Designing a minibinder for a bacterial (S)-2-haloacid dehalogenase

The target, (S)-2-haloacid dehalogenase, has this sequence: MRAILFDVFGTVVDWRSSLINQFNNLHELRSISLSSEAIVDEWRVQSRAMLDLVRDSKLPWLELDGIHRQSLKQILAAHGLALEDSQVESVNEFWHRLEPWADVTKGLGQLKPHFILAAFTNGNLSLMIDVARHASLPWDAIFSADVFKRYKPETEIYLGASELLRLDPEQILLCAAHNYDLKKARSLGFKTAFVPRATEFGPGQQSDLQAEERWDFIAEDFEDLARQLIT

The starting binder has this sequence: GDEDYEEIAEEFKKRIRKYVKEDEDEDDDDEDDLEFQVELAFNIRQAAKKAGLDKEEEDDLIDEIMDYFRELKAEARRR

Predicted structure:
Amino acid sequence: MRAILFDVFGTVVDWRSSLINQFNNLHELRSISLSSEAIVDEWRVQSRAMLDLVRDSKLPWLELDGIHRQSLKQILAAHGLALEDSQVESVNEFWHRLEPWADVTKGLGQLKPHFILAAFTNGNLSLMIDVARHASLPWDAIFSADVFKRYKPETEIYLGASELLRLDPEQILLCAAHNYDLKKARSLGFKTAFVPRATEFGPGQQSDLQAEERWDFIAEDFEDLARQLIT
Amino acid sequence: GDEDYEEIAEEFKKRIRKYVKEDEDEDDDDEDDLEFQVELAFNIRQAAKKAGLDKEEEDDLIDEIMDYFRELKAEARRR
């Protein structure tokens, strides 16, 4: 084991609570009938649908910041809101300021002396740099979707990260809160670590509450993962 | 059903023909084309949902309409 690739959105950072908190402080949108929770949840749903279209070659390549921007514009328009482009960009920047889960900073600090730590993400590079700087994430490298022009779970992003590290898949651990990501990685020879984040999608979350397979590591959080890996 | 699918497909093809005709004066702006395609995809999904089409029919609509756009843009650029 030489390197750990970390899924970021949901696994490392609590994007949902972070976005809700930022929407709660945005006075321009307090007049709409939707709660901050409803706006954020719709934004995620529409953004994921659009990402799937890009991944499936039904739309031309569009990086995640662009997907978020276009999804936001469509949601606002559907609810009768027309914001200026600068206001849309200001709201889209909420994705650049995300808080890590409580265990992440200490867990990554414990892992850092022992492994290459890399982000492995559907986010674009500039977005992920801003997230890392905001949350003080100690990445040695960022493997972002725009570097490969591919989205998970396409083979090329996983094997591309392996090739760039000059490591075999079996020397690399993928850490994620999402079973689909681990399933793809395992199929390509990566080691797998599952860290559940039961509140990533709020109180109604029904997916990824537990391991769907016997992953190589199953940990409660990043501190527990560090304990298992450093023994 | 099939009638709803074909009606939706023709509606969006008409929007594409209008867009490509009007865009001939701005044919260097690929960013406008991307925004138009994103809007198409969003609107196709909404129309398919309203008409009760299933996910496979929605995906087929998106494929057909986006192929039509790409073919019509390619034809316009050759002129």

Every structure and binding effect described here comes from prediction rather than measurement.

Problem 1. Is the binder substitution p.Arg45Met predicted to help or hurt the interaction with the target?

Solution. Help. Arg45, in the binder's second helix, only grazes target Gln46, Ala49 and Leu53, whereas methionine settles against Ala49 and Leu53. A flexible, uncharged side chain probably suits this nonpolar patch better than a charged one. The variant becomes the parent sequence, the best design so far and the basis for the next trial.

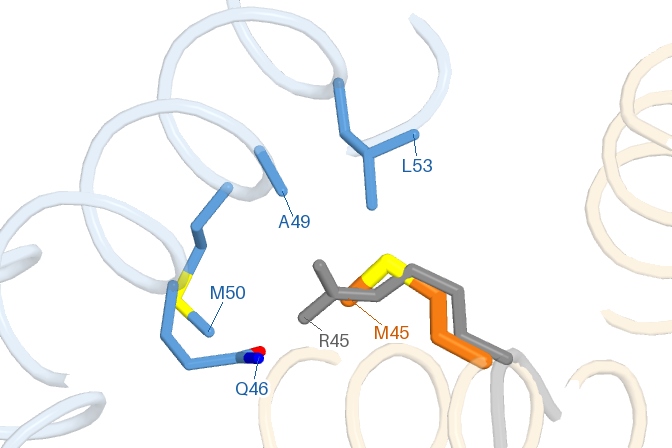
The p.Arg45Met site beside target Gln46, Ala49, Met50 and Leu53, with the old side chain gray, the new one orange and target residues blue. Dashes in these pictures mark polar contacts in a single prediction; the text counts only contacts that most of the models share.

Problem 2. How does p.Asp59Gln stack up against the parent sequence on predicted binding?

Solution. Roughly level. Asp59, in the binder's third helix, brushes target Lys58. The longer glutamine also reaches target Leu53, but both contacts are faint and apparently add little. Asp59 stays.

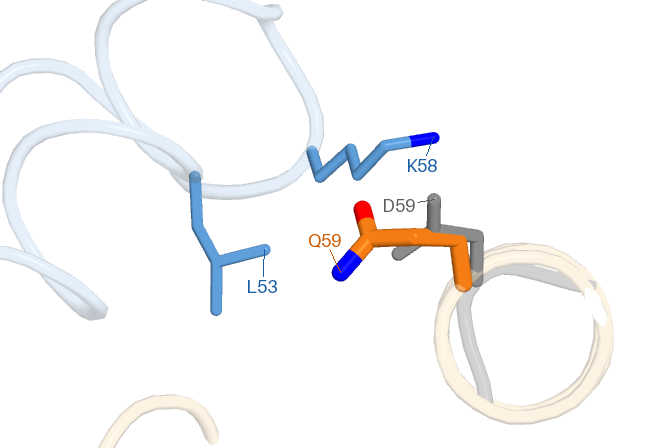
The p.Asp59Gln site with target Leu53 and Lys58.

Problem 3. Is predicted binding tighter or looser after p.Phe12Leu, p.Asp23Arg and p.Asp59Leu together?

Solution. Tighter. Binder positions 12 and 23, in the first helix, have no lasting contact with the target before or after. Leu59 rests against target Lys58, which aspartate only skimmed, while binder Met45 loses its hold on target Leu53. The closer fit at Lys58 may contribute, but the trial cannot assign credit to any one substitution. All three enter the parent sequence.

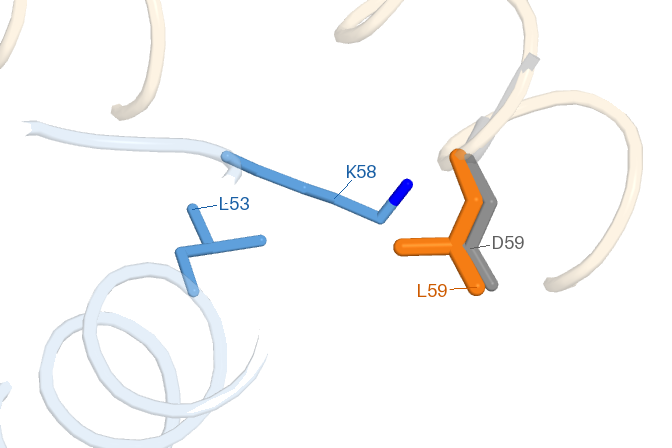
The p.Asp59Leu site with target Leu53 and Lys58.

Problem 4. Relative to the parent sequence, would p.Asp63Tyr be expected to raise or lower binding?

Solution. Lower it, and by a wide margin. Asp63, in the binder's third helix, forms a salt bridge with target Lys58. Tyrosine lies against that lysine but has no negative charge to offer it. Losing the ion pair is the likely cause, and a new contact between binder Leu34 and target Leu62 does not compensate. Asp63 is kept.

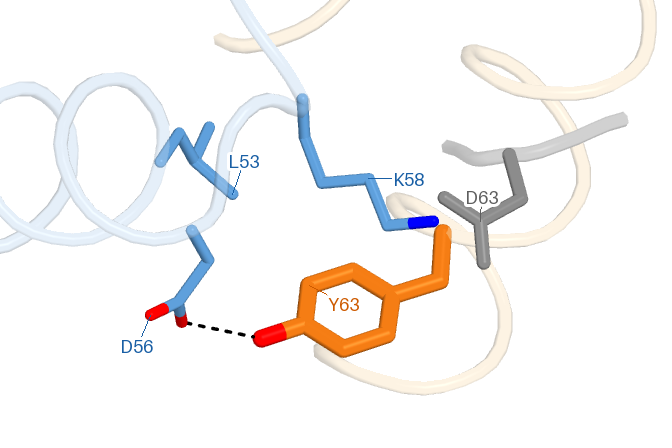
The p.Asp63Tyr site with target Leu53, Asp56 and Lys58.

Problem 5. Would p.Leu59Asn help or hurt the modelled interaction?

Solution. Neither, really. Asparagine sits against target Lys58 much as leucine does. Binder position 59 therefore seems not to need a hydrophobic side chain, which is a reason not to credit leucine's nonpolar character for the gain in trial 3. The parent sequence retains Leu59.

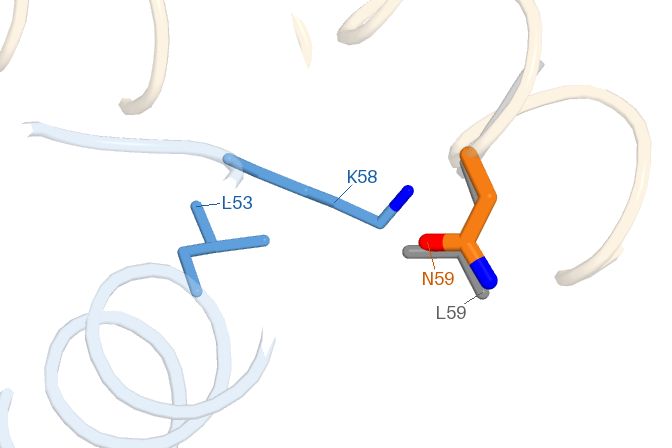
The p.Leu59Asn site with target Leu53 and Lys58.

Problem 6. Where does p.Leu34Thr stand against the parent sequence on computed binding?

Solution. About even. Leu34, in the binder's second helix, leans on Pro60 in a target loop. The smaller threonine keeps that contact and adds target Leu62, so an extra neighbor need not bring an advantage. The substitution is not adopted.

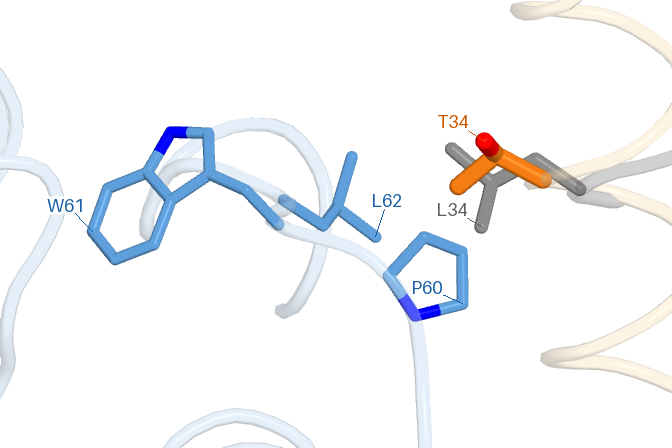
The p.Leu34Thr site with target Pro60, Trp61 and Leu62.

Problem 7. Tighter or looser predicted binding after the combination of p.Gln46Ile, p.Leu59Ile and p.Asp63Arg?

Solution. Much looser. Binder position 46 makes no sustained contact with the target as either residue, and Ile59 meets target Lys58 more lightly than leucine does. Arg63 replaces the salt bridge with a positive charge close to that positive lysine. Repulsion is a plausible cause and agrees with trial 4, although the other substitutions may share the cost. None is carried forward.

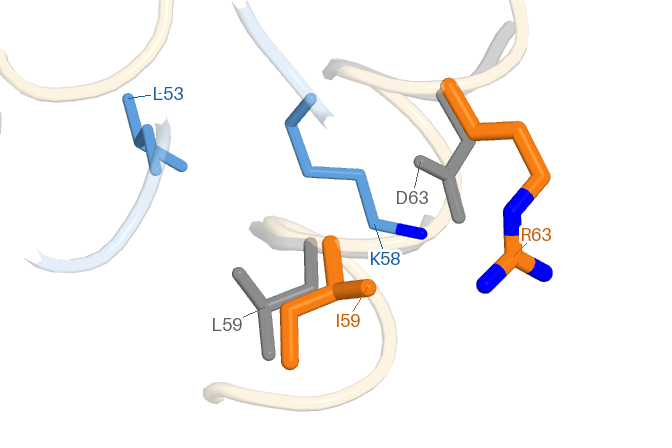
The p.Leu59Ile and p.Asp63Arg sites with target Leu53 and Lys58.

Problem 8. Should p.Val38Leu, p.Phe42Arg and p.Leu59Ala together be expected to raise or lower binding relative to the parent sequence?

Solution. Lower it sharply. In the binder's second helix, Val38 contacts target Met50 and Gln70, and leucine trades Met50 for Leu62. Phe42 covers target Gln46, Met50 and Gln74, of which arginine retains only Gln74. Ala59 no longer engages target Lys58. Elsewhere, binder Leu34 picks up target Leu62, but binder Ala41 parts from target Leu59. The loss of nonpolar packing around Met50 may matter, though no single substitution can be blamed. The parent sequence stands.

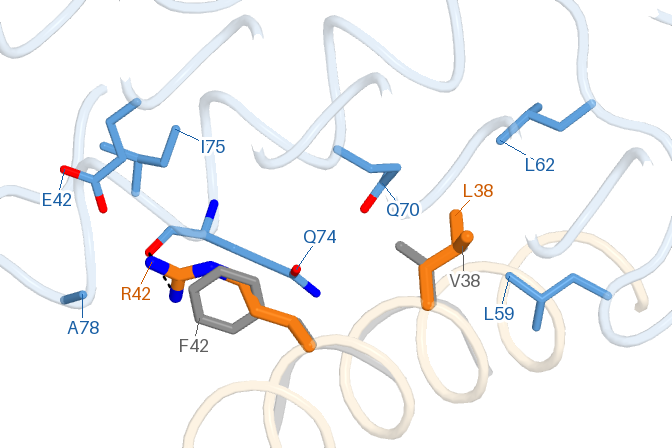
The p.Phe42Arg and p.Val38Leu sites with target Glu42, Leu59, Leu62, Gln70, Gln74, Ile75 and Ala78.

Problem 9. Does the prediction have p.Phe42Ile helping or hurting the interaction?

Solution. Hurting. Isoleucine touches the same target residues as phenylalanine, namely Gln46, Met50 and Gln74, so the contacts alone do not explain the decline. Perhaps a broad, flat ring fits this surface better than a smaller, branched side chain. The binder keeps Phe42.

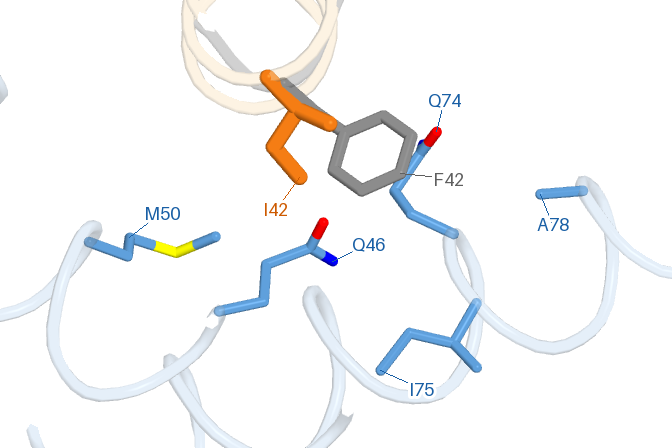
The p.Phe42Ile site with target Gln46, Met50, Gln74, Ile75 and Ala78.

Problem 10. How does the p.Glu39Ser variant compare with the parent sequence on predicted binding?

Solution. Roughly level. Position 39, in the binder's second helix, only skims target Gln74 as either glutamate or serine. Binder Glu35 gains a contact with target Gln70, to no clear benefit. Glu39 remains.

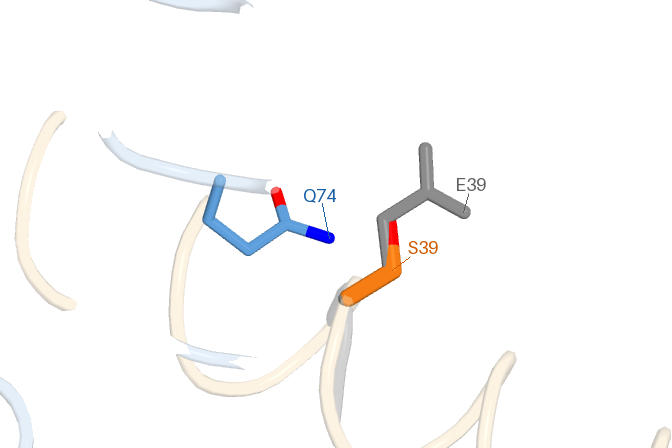
The p.Glu39Ser site with target Gln74.

Problem 11. Is modelled binding tighter or looser after p.Glu39Gln?

Solution. Neither, really. Glutamine preserves glutamate's length without its charge and makes the same glancing contact with target Gln74. Together with the serine result, this suggests that neither charge nor length matters much at this peripheral position. The parent sequence is unchanged.

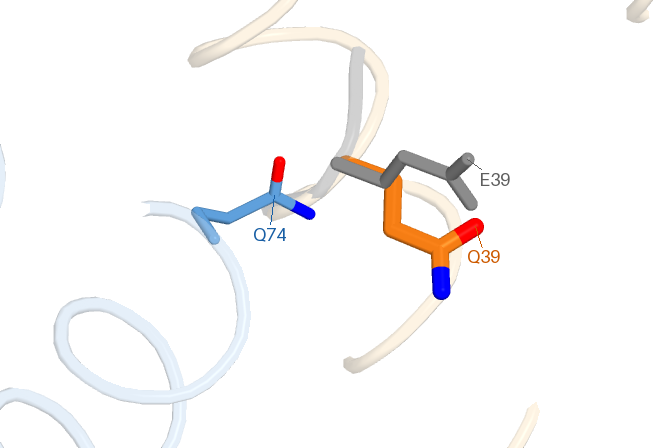
The p.Glu39Gln site with target Gln74.

Problem 12. Relative to the parent sequence, would p.Val38Phe be expected to raise or lower binding?

Solution. Raise it, most likely. Valine reaches target Met50 and Gln70. Phenylalanine keeps both, extends to target Val54, Leu59, Pro60 and Leu62, and forms a hydrogen bond, involving backbone, with target Gln74. Binder Leu34 also gains target Leu62. The ring appears to fill a largely hydrophobic hollow between the target's helices and loop that valine leaves partly empty. Phe38 joins the parent sequence.

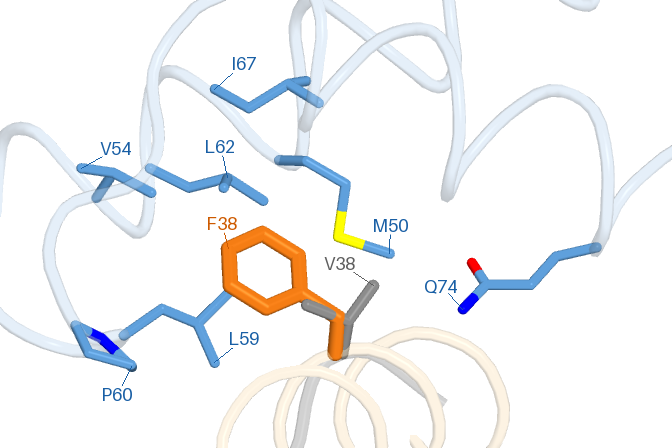
The p.Val38Phe site with target Met50, Val54, Leu59, Pro60, Leu62, Ile67 and Gln74.

Problem 13. Would p.Arg15Lys help or hurt the predicted interaction?

Solution. Neither. This substitution in the binder's first helix preserves a positive charge, and neither side chain has a persistent contact with the target. Arg15 stays.

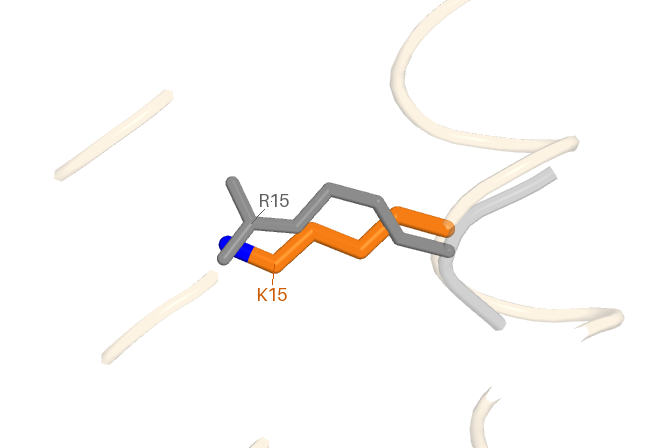
The p.Arg15Lys site, with no target residue near enough to draw.

Problem 14. How does a variant with p.Leu34Thr, p.Glu57Thr and p.Ala74Glu stack up against the parent sequence on computed binding?

Solution. Roughly level. Thr34 touches target Pro60 and Leu62, just as leucine now does. Binder positions 57 and 74, in the third helix, stay out of regular contact with the target. Binder Phe38 adds target Ile67 and binder Met45 regains target Leu53, without an evident advantage. The result is consistent with the tolerance for threonine in trial 6, and all three substitutions are set aside.

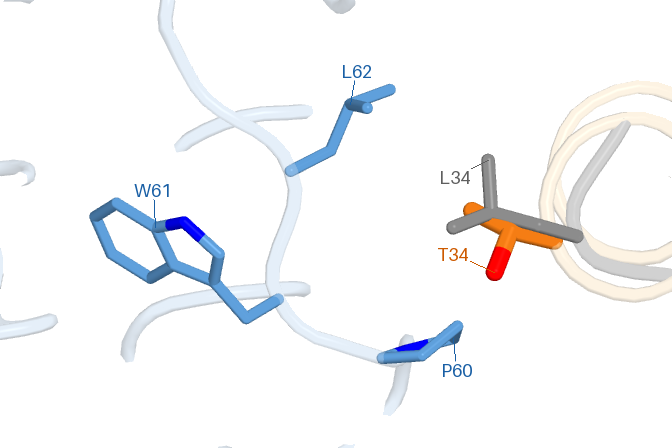
The p.Leu34Thr site with target Pro60, Trp61 and Leu62.

Problem 15. Tighter or looser binding in the prediction after p.Tyr19Trp?

Solution. Neither, really. Tyr19, in the binder's first helix, has no stable contact with the target, and the larger tryptophan makes none either. Added aromatic surface presumably offers little where it has nothing on the target to meet. Tyr19 is retained.

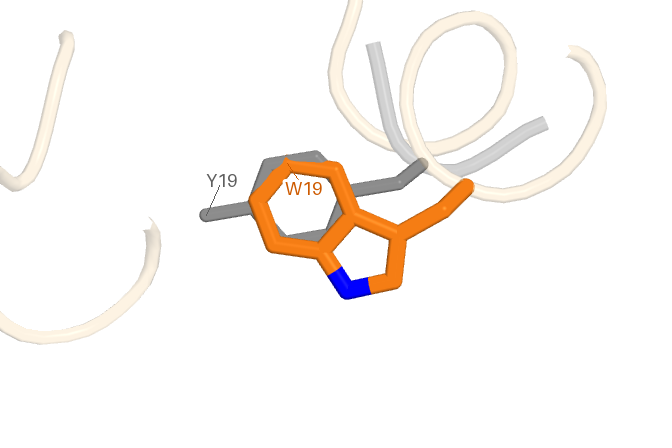
The p.Tyr19Trp site, with no target residue within drawing range.

Problem 16. Would p.Leu34Phe be expected to raise or lower binding compared with the parent sequence?

Solution. Lower it, most likely. Leucine contacts target Pro60 and Leu62, but phenylalanine keeps only Pro60. Binder Phe38, a helical turn away, also loses target Met50. Since the smaller threonine is tolerated, the ring may be too bulky here and may disturb how Phe38 sits. Leu34 is kept.

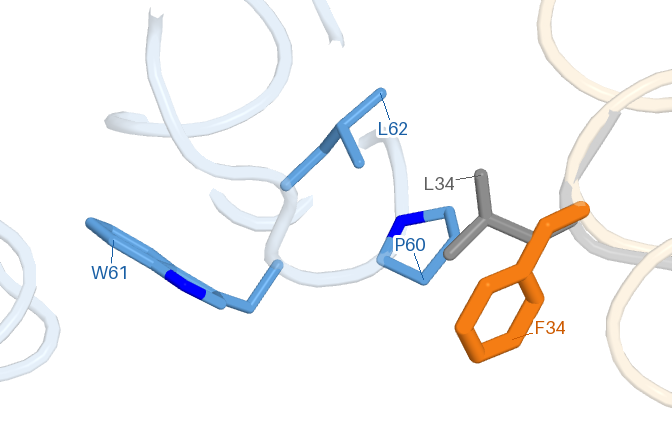
The p.Leu34Phe site with target Pro60, Trp61 and Leu62.

Problem 17. Is p.Glu10Lys predicted to help or hurt the interaction?

Solution. Neither, really. The substitution reverses a charge in the binder's first helix, but neither residue settles into contact with the target, which probably explains the indifference. Glu10 stays.

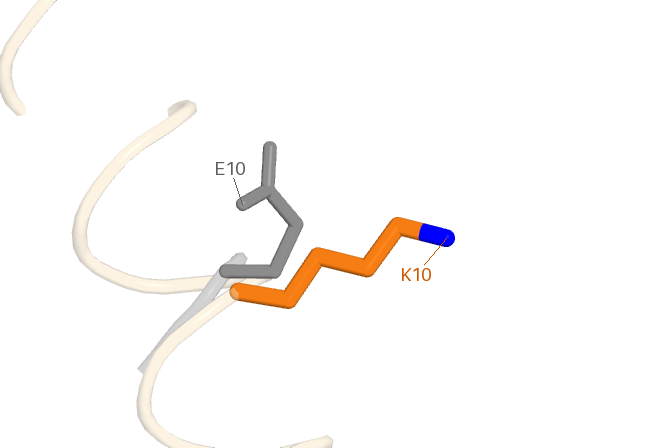
The p.Glu10Lys site, with no target residue close enough to show.

The best design overall comes from trial 12 and carries p.Phe12Leu, p.Asp23Arg, p.Val38Phe, p.Arg45Met and p.Asp59Leu. It is predicted to bind far better than the starting binder, and its interface is modelled with confidence.

Its sequence is: GDEDYEEIAEELKKRIRKYVKEREDEDDDDEDDLEFQFELAFNIMQAAKKAGLDKEEELDLIDEIMDYFRELKAEARRR

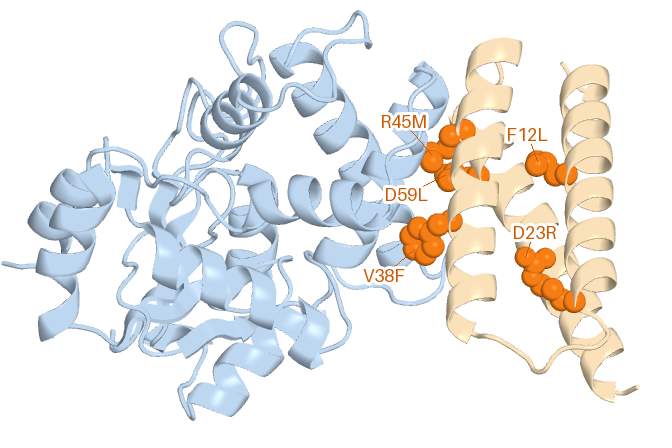
The whole final complex, with the target pale blue, the binder pale orange and side chains that differ from the start as orange spheres.

For this target, the predictions favor a binder whose second helix lays nonpolar side chains around target Met50. They prefer phenylalanine at binder position 38, reaching toward the target's Leu59, Pro60 and Leu62 loop, and phenylalanine at 42, spanning target Gln46, Met50 and Gln74. Methionine is favored over arginine at 45, where it finally rests against target Ala49 and Met50. Binder position 34 accepts a modest side chain, leucine or threonine, beside target Pro60 and Leu62.

On the third helix, the predictions favor a negative charge at binder position 63 to pair with target Lys58, while position 59 accepts leucine or asparagine against the same lysine. Other binder residues complete the modelled interface but are never varied: Glu35 forms a salt bridge with target Lys73, Gln37 meets target Pro60, Ala41 and Met66 touch target Leu59, and Ile62 lies against target Leu53 and Lys58.

Little is predicted to come from the single substitutions tried at binder positions 10, 15, 19 and 39. The changes the predictions disfavor are a bulky ring at 34, giving up the ring at 42 and, especially, losing the negative charge at 63.